The starting design was a 125-residue nanobody (VHH), modelled against a bacterial zinc finger Ogr/Delta-type domain-containing protein. All structures and binding outcomes described here came from computation, not measurement.

Target sequence: MLEEQTICSDDVTICPHCNQRMKKWRVPDFSTWSADYFYVCFNDSCPYFVKGWEHMEKTMQQHTSYRHHYDPSRGVCGPLPVYSKTALRGDIIEE

Starting nanobody sequence: QVQLVESGGGSVQAGGSLRLSCAASGYTSRIDIFGWFRQAPGKEREGVAALLALFGFPYYADSVKGRFTVSLDNAKNTVYLQMNSLKPEDTALYYCAAADRFFPLPLKPEYYQYWGQGTQVTVSA

In silico complex, binder last:
């Protein structure tokens, strides 16, 4: 089944799946990526994240999920893979 | 444009090991995921392993779990596929692939944008 929702919201900093404000997340320096940061949905109750666990287990037999993100450098939204609830949280930019 | 060049293929007896390399160059945009695919004569191309570039998180087909390991050397922009305990069923042309977006079907070839030329792996009984 295709991704049901990969479209950015009207306010790109709001997660379209749970309507919660996303957090800025610093892209690690060791990557070849041009972006300095993403906006990432860290709501553990987000339907996208919650459904992602079941989807990946069913289709890949892997205990992983994904979170919605927005990349300002490319103007695109989509899933950002994670292997746990705590993945990525070390680089959240708290404001 | 991203270019991918595979190497390391060859012939080996069952139970043997091979390490495939995929050198990536021409990065003008972000690559989110690398994948290894294979195609045996008369069969459709199938996903073998994939690796999320940013975190090094792997995905494997059930048929290779525990035997194959995918990894990335960021400094060399090179993706590896370590293949241990090889079986005759692993005989195929192996392709490296890449995409600038992750989809939650990481072993489906239709989501990958860039492809290498392939390297042959032959496993004899």
């Amino acid at each position: 089944m295709l991704e049901e929702q990969t479209i950015c919201s009207d306010d790109v900093t709001i997660c379209p799946h749970c309507n919660q404000r996303m957090k800025k997340w610093r892209v690690p320096d060791f990557s070849t990526w041009s972006a300095d940061y993403f906006y990432v949905c860290f709501n553990d109750s987000c339907p996208y994240f919650v459904k992602g666990w079941e989807h990946m287990e069913k289709t890949m037999q892997q205990h992983t999920s994904y979170r919605h993100h927005y990349d300002p450098s490319r103007g695109v939204c989509g899933p950002l893979p994670v292997y746990s609830k705590t993945a990525l949280r070390g680089d959240i930019i708290e404001e | 444009q991203v270019q991918l060049v595979e190497s390391g293929g060859g012939s080996v007896q069952a139970g043997g090991s091979l390490r495939l390399s995929c050198a990536a160059s021409g990065y003008t945009s972000r690559i989110d995921i690398f994948g290894w695919f294979r195609q045996a004569p008369g069969k459709e191309r199938e996903g073998v392993a994939a690796l999320l570039a940013l975190f090094g998180f792997p995905y494997y087909a059930d048929s290779v779990k525990g035997r194959f390991t995918v990894s990335l050397d960021n400094a060399k922009n090179t993706v590896y596929l370590q293949m241990n305990s090889l079986k005759p069923e692993d005989t195929a042309l192996y392709y490296c692939a890449a995409a600038d977006r992750f989809f939650p079907l990481p072993l489906k070839p239709e989501y990958y944008q860039y492809w290498g030329q392939g390297t042959q792996v032959t496993v004899s009984a």

Residues are numbered sequentially along each chain, without an antibody numbering scheme. In CDR1, the binder's Arg30 formed a salt bridge with target Asp71, and the backbone of Ile31 hydrogen-bonded to target Trp33. CDR2 presented Leu52, Leu54, Phe55, Phe57 and Tyr59 to a largely hydrophobic surface that included the target's Trp25, Met56, Pro81, Tyr83 and Leu88. CDR3 lay across target Pro79 and the helix bearing His55, Thr59 and Met60. Each round altered the template, meaning the best design up to that point, and was judged against it.

## Round 1: I31P

The CDR1 substitution I31P was computed to be unfavorable. Ile31 had made a backbone hydrogen bond to target Trp33, whereas the variant could not be placed reliably on the target. Proline lacks an amide hydrogen and restricts the backbone, either of which may have disturbed the loop.

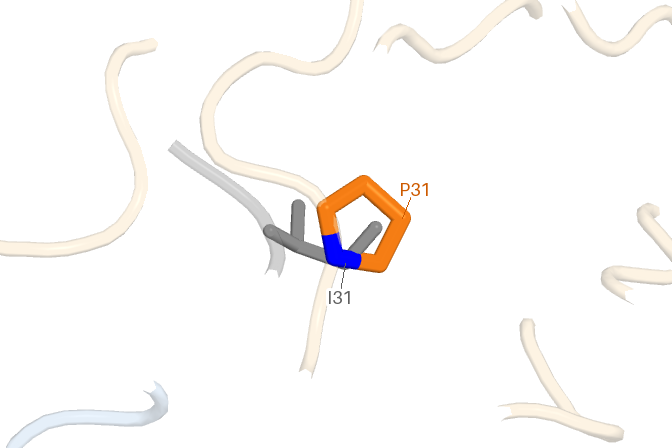
I31P, with no target residue near enough to draw; close-ups show the old side chain in gray, the new in orange and target residues in blue. Each close-up shows one of several predicted models, with close polar atoms joined by dashes; the text goes by what most predictions agree on, which may be fewer bonds.

## Round 2: L105M

L105M, in CDR3, was predicted to be harmless but brought no gain. Leucine had rested on target Thr59, while methionine only grazed target His55. Exchanging one flexible hydrophobic side chain for another seemed to matter little beside this helix.

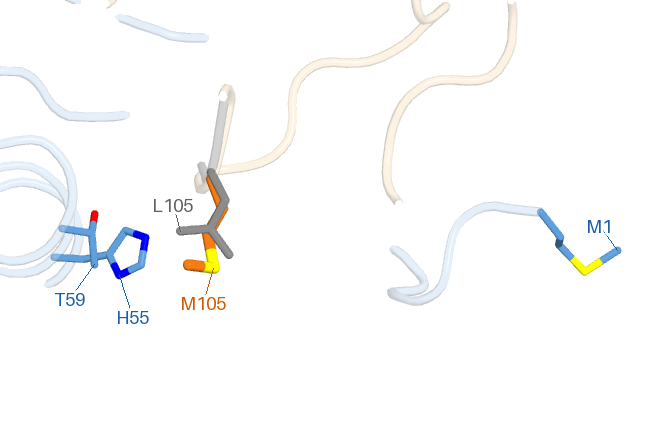
L105M with target Met1, His55 and Thr59.

## Round 3: L54W

In CDR2, L54W was computed to be neutral. Tryptophan kept leucine's contacts with target Trp25, Pro28 and Trp33 and also reached Ser31 and Leu80, but the binder's Tyr27 lost target Thr32. The site accommodated the larger ring without rewarding it, and the template kept leucine.

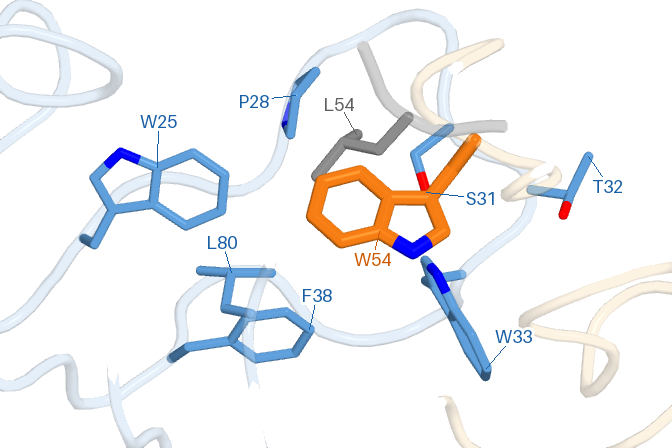
L54W with target Trp25, Pro28, Ser31, Trp33 and Leu80.

## Round 4: L54F and L107T

Together, L54F in CDR2 and L107T in CDR3 were predicted to be harmful. The leucines had covered the target's Trp25 patch and Met60, respectively, and no dependable pose emerged without them. Since position 54 had accepted tryptophan, suspicion fell on the shorter, more polar threonine, but neither substitution was tested alone.

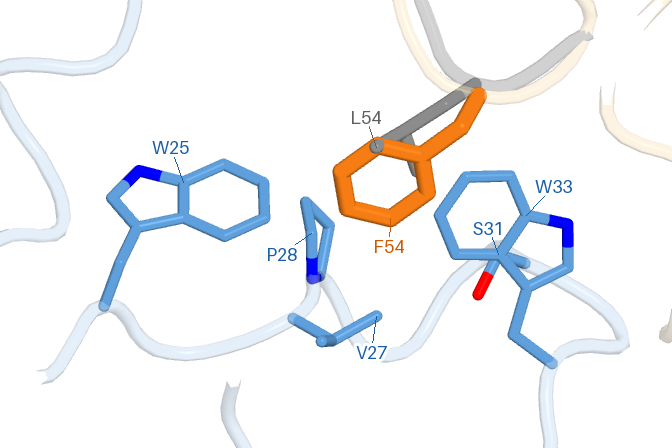
L54F, laid onto the template's pose, with target Trp25, Pro28 and Trp33.

## Round 5: P104M

Substituting P104M in CDR3 was computed to be unfavorable. Pro104 had nestled against target Tyr66 and Pro79, its backbone hydrogen-bonded to His55. The variant's placement was uncertain, so its contacts offered no explanation, though methionine may have fitted this site less well than the compact ring.

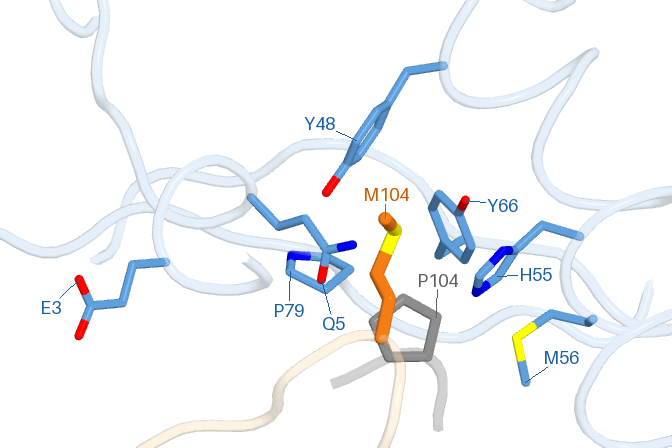
P104M with target His55, Tyr66 and Pro79.

## Round 6: F55Y

F55Y, in CDR2, was predicted to be helpful and entered the template. Like phenylalanine, tyrosine lay against target Leu88, but it also hydrogen-bonded to the backbone of target Pro81. The added hydroxyl probably accounted for the gain, supplying a polar anchor at no cost in aromatic packing.

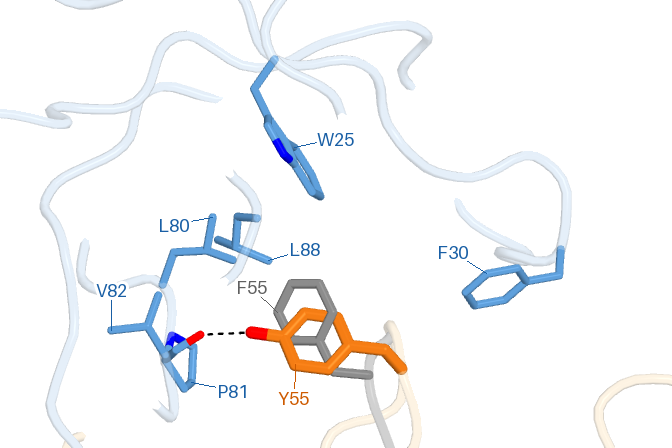
F55Y with target Trp25, Pro81 and Leu88.

## Round 7: R101N

The CDR3 substitution R101N was computed to be strongly unfavorable. Arg101 had leaned on target Val76, and the asparagine variant had no well-defined pose. Arginine offers a long aliphatic stem as well as a charge, and either might have mattered; that lone contact did not explain so large a loss.

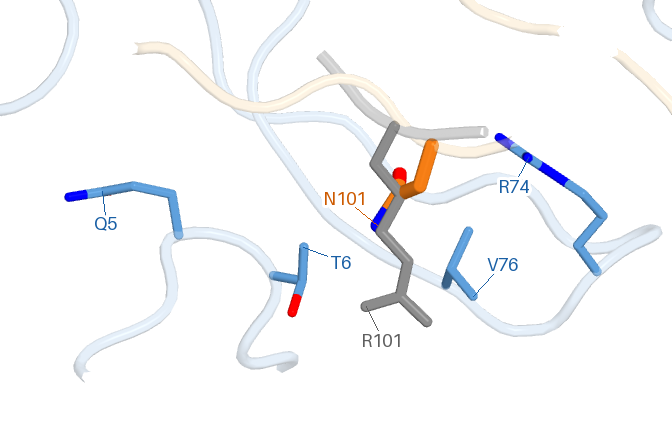
R101N with target Arg74 and Val76.

## Round 8: F102L

A favorable result was computed for F102L in CDR3, and it was carried forward. Phenylalanine had touched target Pro79 and Pro81, leucine only Pro79. Meanwhile, the binder's Leu54 gained target Phe38 and Tyr55 gained Trp25 and Pro81, although Tyr59 lost Gln62. The smaller side chain may have let CDR2 settle more closely.

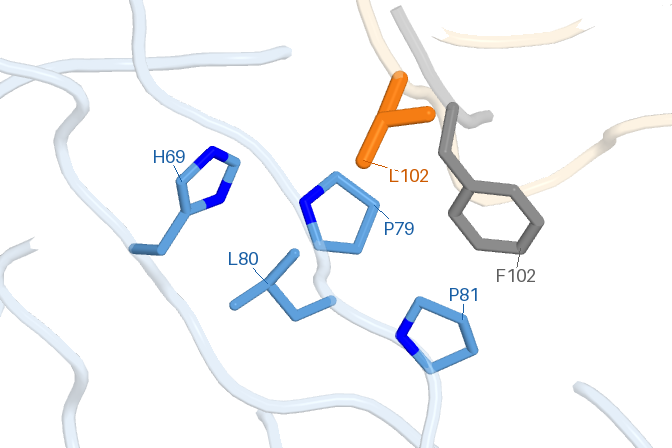
F102L with target Pro79, Leu80 and Pro81.

## Round 9: Y55K

Y55K was predicted to be very harmful. Tyr55 had by now been lodged among target Trp25, Phe30, Pro81 and Leu88, with its hydrogen bond to the Pro81 backbone. Lysine left the complex without a credible pose, presumably because a slender, charged chain could not replace a ring in such nonpolar surroundings.

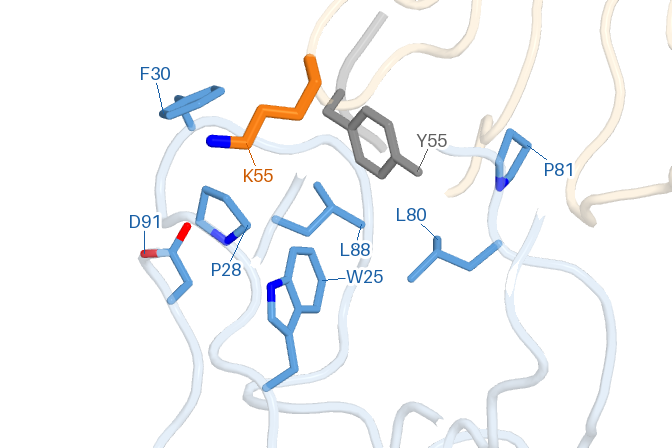
Y55K with target Trp25, Phe30, Pro81 and Leu88.

## Round 10: F57W

Enlarging a CDR2 ring through F57W was computed to be highly unfavorable. Phe57 had fitted against target Thr64, Pro81, Val82 and Tyr83, but the tryptophan variant could not be positioned with any certainty. The fused indole was probably too broad for this site.

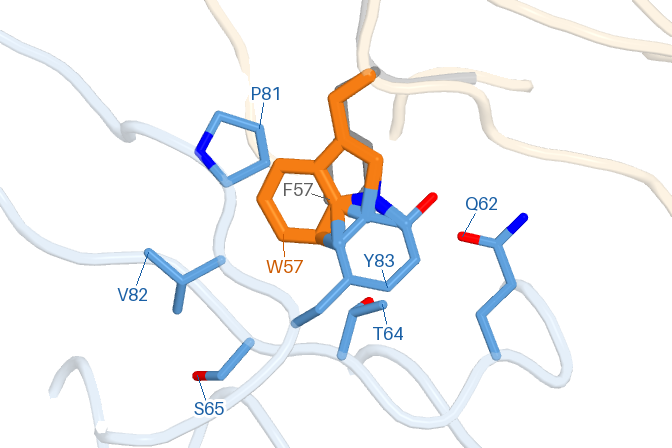
F57W with target Thr64, Pro81, Val82 and Tyr83.

## Round 11: P106E and L107M

The CDR3 pair P106E and L107M was predicted to be severely harmful. Both original residues had contacted target Met60. Met107 still did, whereas Glu106 hydrogen-bonded to target His55 instead, and the binder's Pro104 lost its own bond to that histidine. Despite some new packing elsewhere, Leu54 also lost target Phe38 and Tyr55 its packing on Pro81. Replacing the rigid proline with a charge may have unsettled the loop, though the two effects were not separated.

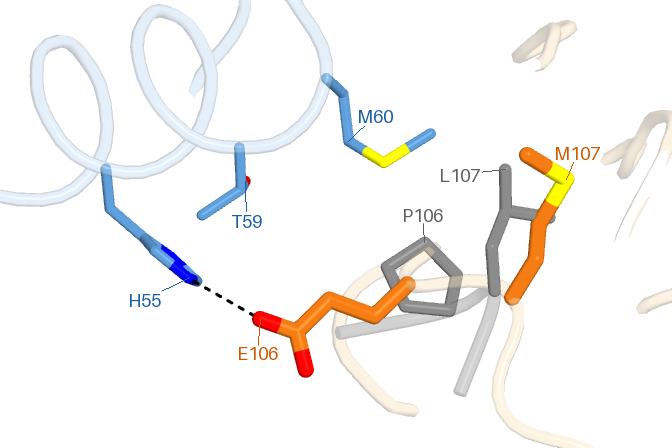
P106E and L107M with target His55, Thr59 and Met60.

## Round 12: L105D

L105D was computed to be favorable and joined the template. Leucine had been touching target Glu4, His55 and Thr59. Aspartate met Met60 instead and sat near the like charge of Glu4, while the binder's Pro104 lost its hydrogen bond and packing with His55. These contacts did not explain the improvement.

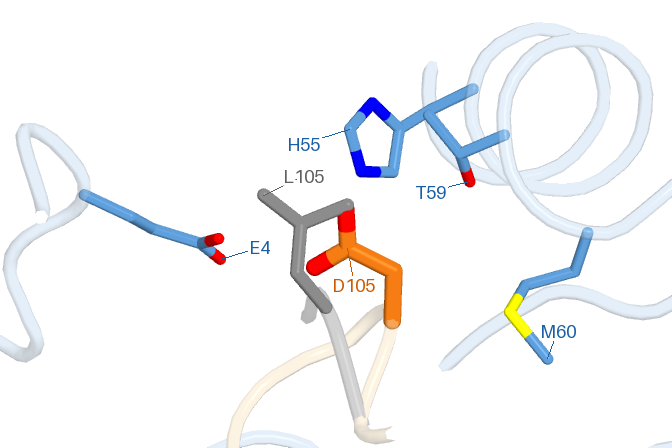
L105D with target Glu4, His55, Thr59 and Met60.

## Round 13: Y111F

The prediction for Y111F, in CDR3, was that it was harmless, with no advantage. Tyrosine had brushed target Leu2 and Glu4, and phenylalanine settled on Glu3. The binder's Pro104 and Asp105 gained hydrogen bonds to target His55, yet the template was not bettered. The hydroxyl appeared dispensable at this edge of the interface.

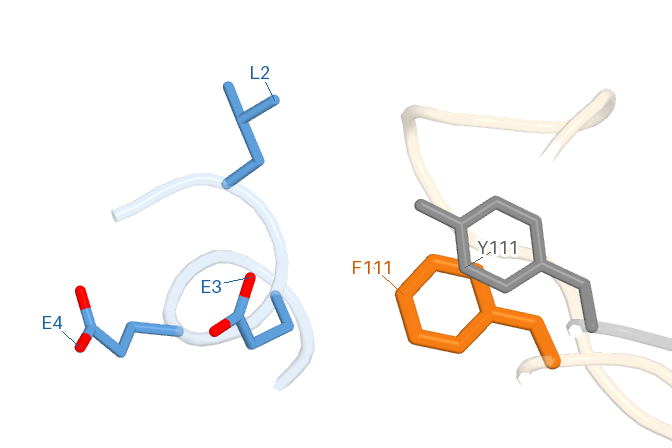
Y111F with target Leu2, Glu3 and Glu4.

## Round 14: Y59F and F103H

Combining Y59F in CDR2 with F103H in CDR3 was predicted to be helpful, and both were kept. Phe59 retained tyrosine's contacts with target Met56, Met60 and Pro81 and added Tyr66. His103 lay against target Glu3, where phenylalanine had only skimmed Glu4 and Pro79, and the binder's Asp105 gained a hydrogen bond to target His55. A nonpolar ring among methionines and a polar one beside glutamate both made chemical sense, but the credit could not be divided.

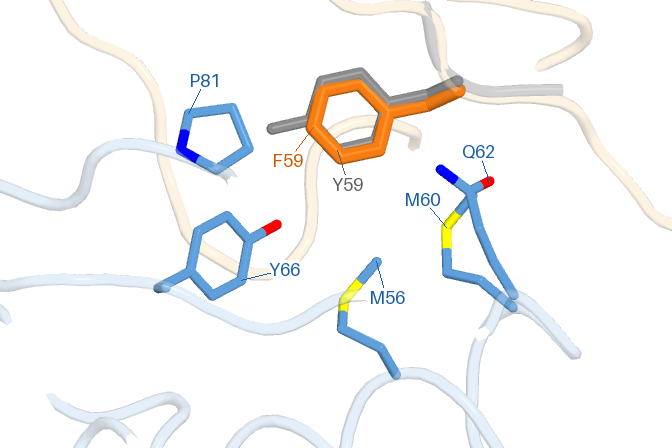
Y59F with target Met56, Met60, Tyr66 and Pro81.

## Round 15: P104K

P104K was computed to be neither favorable nor unfavorable. Proline had contacted target Tyr66 and Pro79, with a backbone hydrogen bond to Tyr66. Lysine moved that bond to His55 and lay along His55 and Tyr66, while the binder's Pro106 lost target Met60. Proline was thus not essential, although it stayed. Why lysine was tolerated when methionine had not been was unclear; the template had also changed in between.

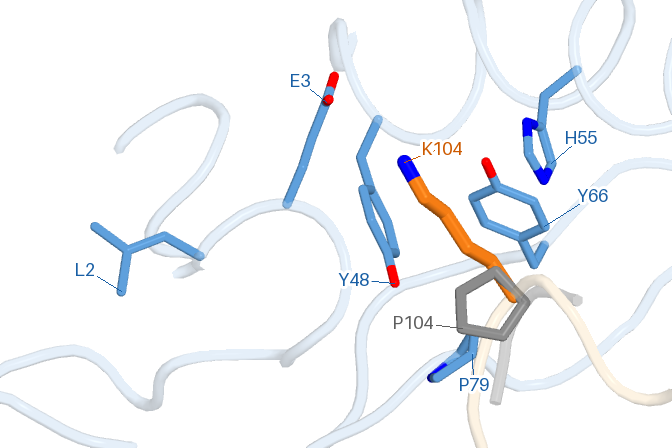
P104K with target His55, Tyr66 and Pro79.

## Round 16: I31K

In CDR1, I31K was predicted to be harmful. Both isoleucine and lysine made only marginal contact with target Trp33, but the binder's neighboring Asp32 lost its packing on that ring. With proline also having fared poorly, Ile31 seemed to matter more for the shape of the loop than for direct contact.

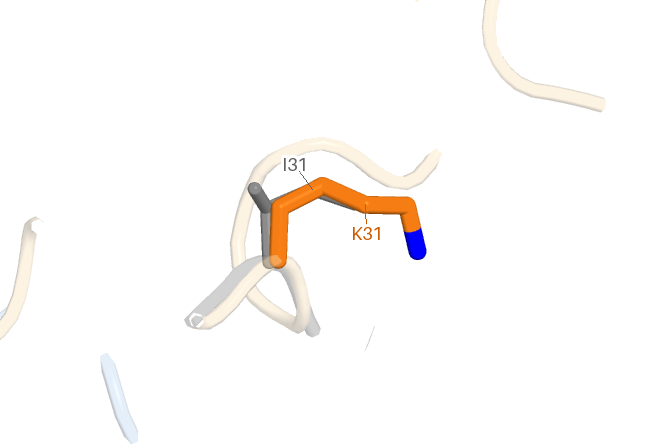
I31K, with no target residue close enough to be drawn.

## Round 17: F57Y

No real change was computed for F57Y. Tyrosine preserved the packing on target Thr64, Pro81, Val82 and Tyr83 and added hydrogen bonds to Thr64 and the Val82 backbone. Those bonds may only have repaid the cost of taking the hydroxyl out of water. Phenylalanine remained, at a site that had accepted either single ring but not tryptophan.

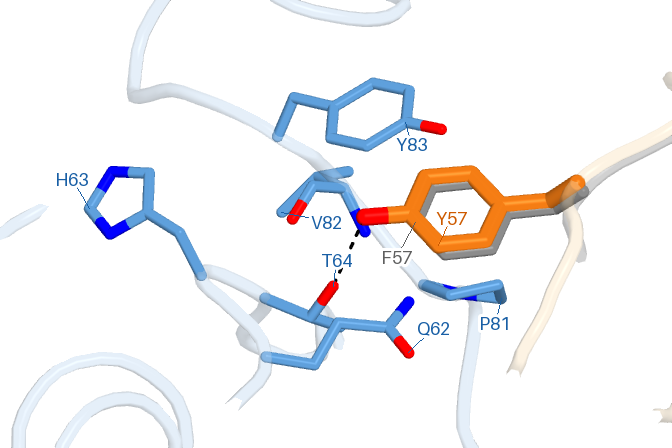
F57Y with target Thr64, Pro81, Val82 and Tyr83.

## Round 18: F59Y and L107M

F59Y with L107M was predicted to be harmless, without improving on the template. Tyr59 kept target Met56 and Pro81 but gave up Met60 and Tyr66. Met107 took over leucine's contact with Met60, which the binder's Pro106 lost. Barring compensation between the two, this pointed to P106E as the main liability in round 11 and hinted that F103H had contributed in round 14.

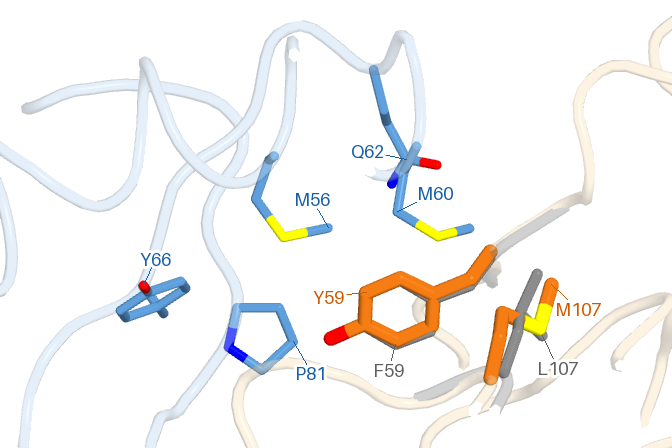
F59Y and L107M with target Met56, Met60, Tyr66 and Pro81.

## The resulting design and what the target wanted

The best design overall came from round 14 and carried F55Y, Y59F, F102L, F103H and L105D. It was predicted to be far better than the starting nanobody, with a confidently modelled interface.

Final nanobody sequence: QVQLVESGGGSVQAGGSLRLSCAASGYTSRIDIFGWFRQAPGKEREGVAALLALYGFPFYADSVKGRFTVSLDNAKNTVYLQMNSLKPEDTALYYCAAADRLHPDPLKPEYYQYWGQGTQVTVSA

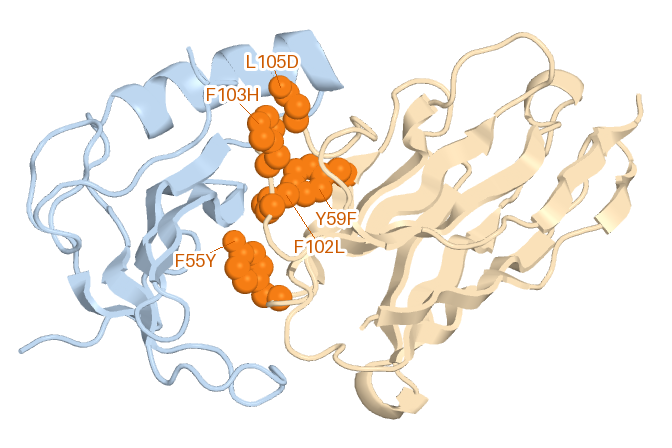
The whole final complex, with the target pale blue, the binder pale orange and the side chains that differ from the start as orange spheres.

The predictions favored a hydrophobic CDR2 gathered around target Pro81, which the binder's Leu52, Tyr55, Phe57, Phe59 and Leu102 all touched. Position 55 was best served by tyrosine, whose ring met target Trp25 and Leu88 and which hydrogen-bonded to the Pro81 backbone. Positions 57 and 59 suited a single aromatic ring, with or without a hydroxyl, while leucine sufficed at 54 against target Trp25 and Trp33.

In CDR3, they favored arginine over asparagine at 101 and leucine over phenylalanine at 102, beside target Pro79. Proline or lysine served at 104, and Pro106 with leucine or methionine at 107 covered target Met60. Polar residues were suited to 105 and probably 103, which ended beside target His55 and Glu3, respectively.

The predictions argued against lysine at 55, tryptophan at 57, methionine at 104, and proline or lysine at 31. Glutamate at 106 and threonine at 107 were also suspect, though each was seen only in a pair. Extra contacts alone did not improve predicted binding, as Trp54 and Tyr57 showed: the target appeared to reward side chains matched to each site in size and polarity.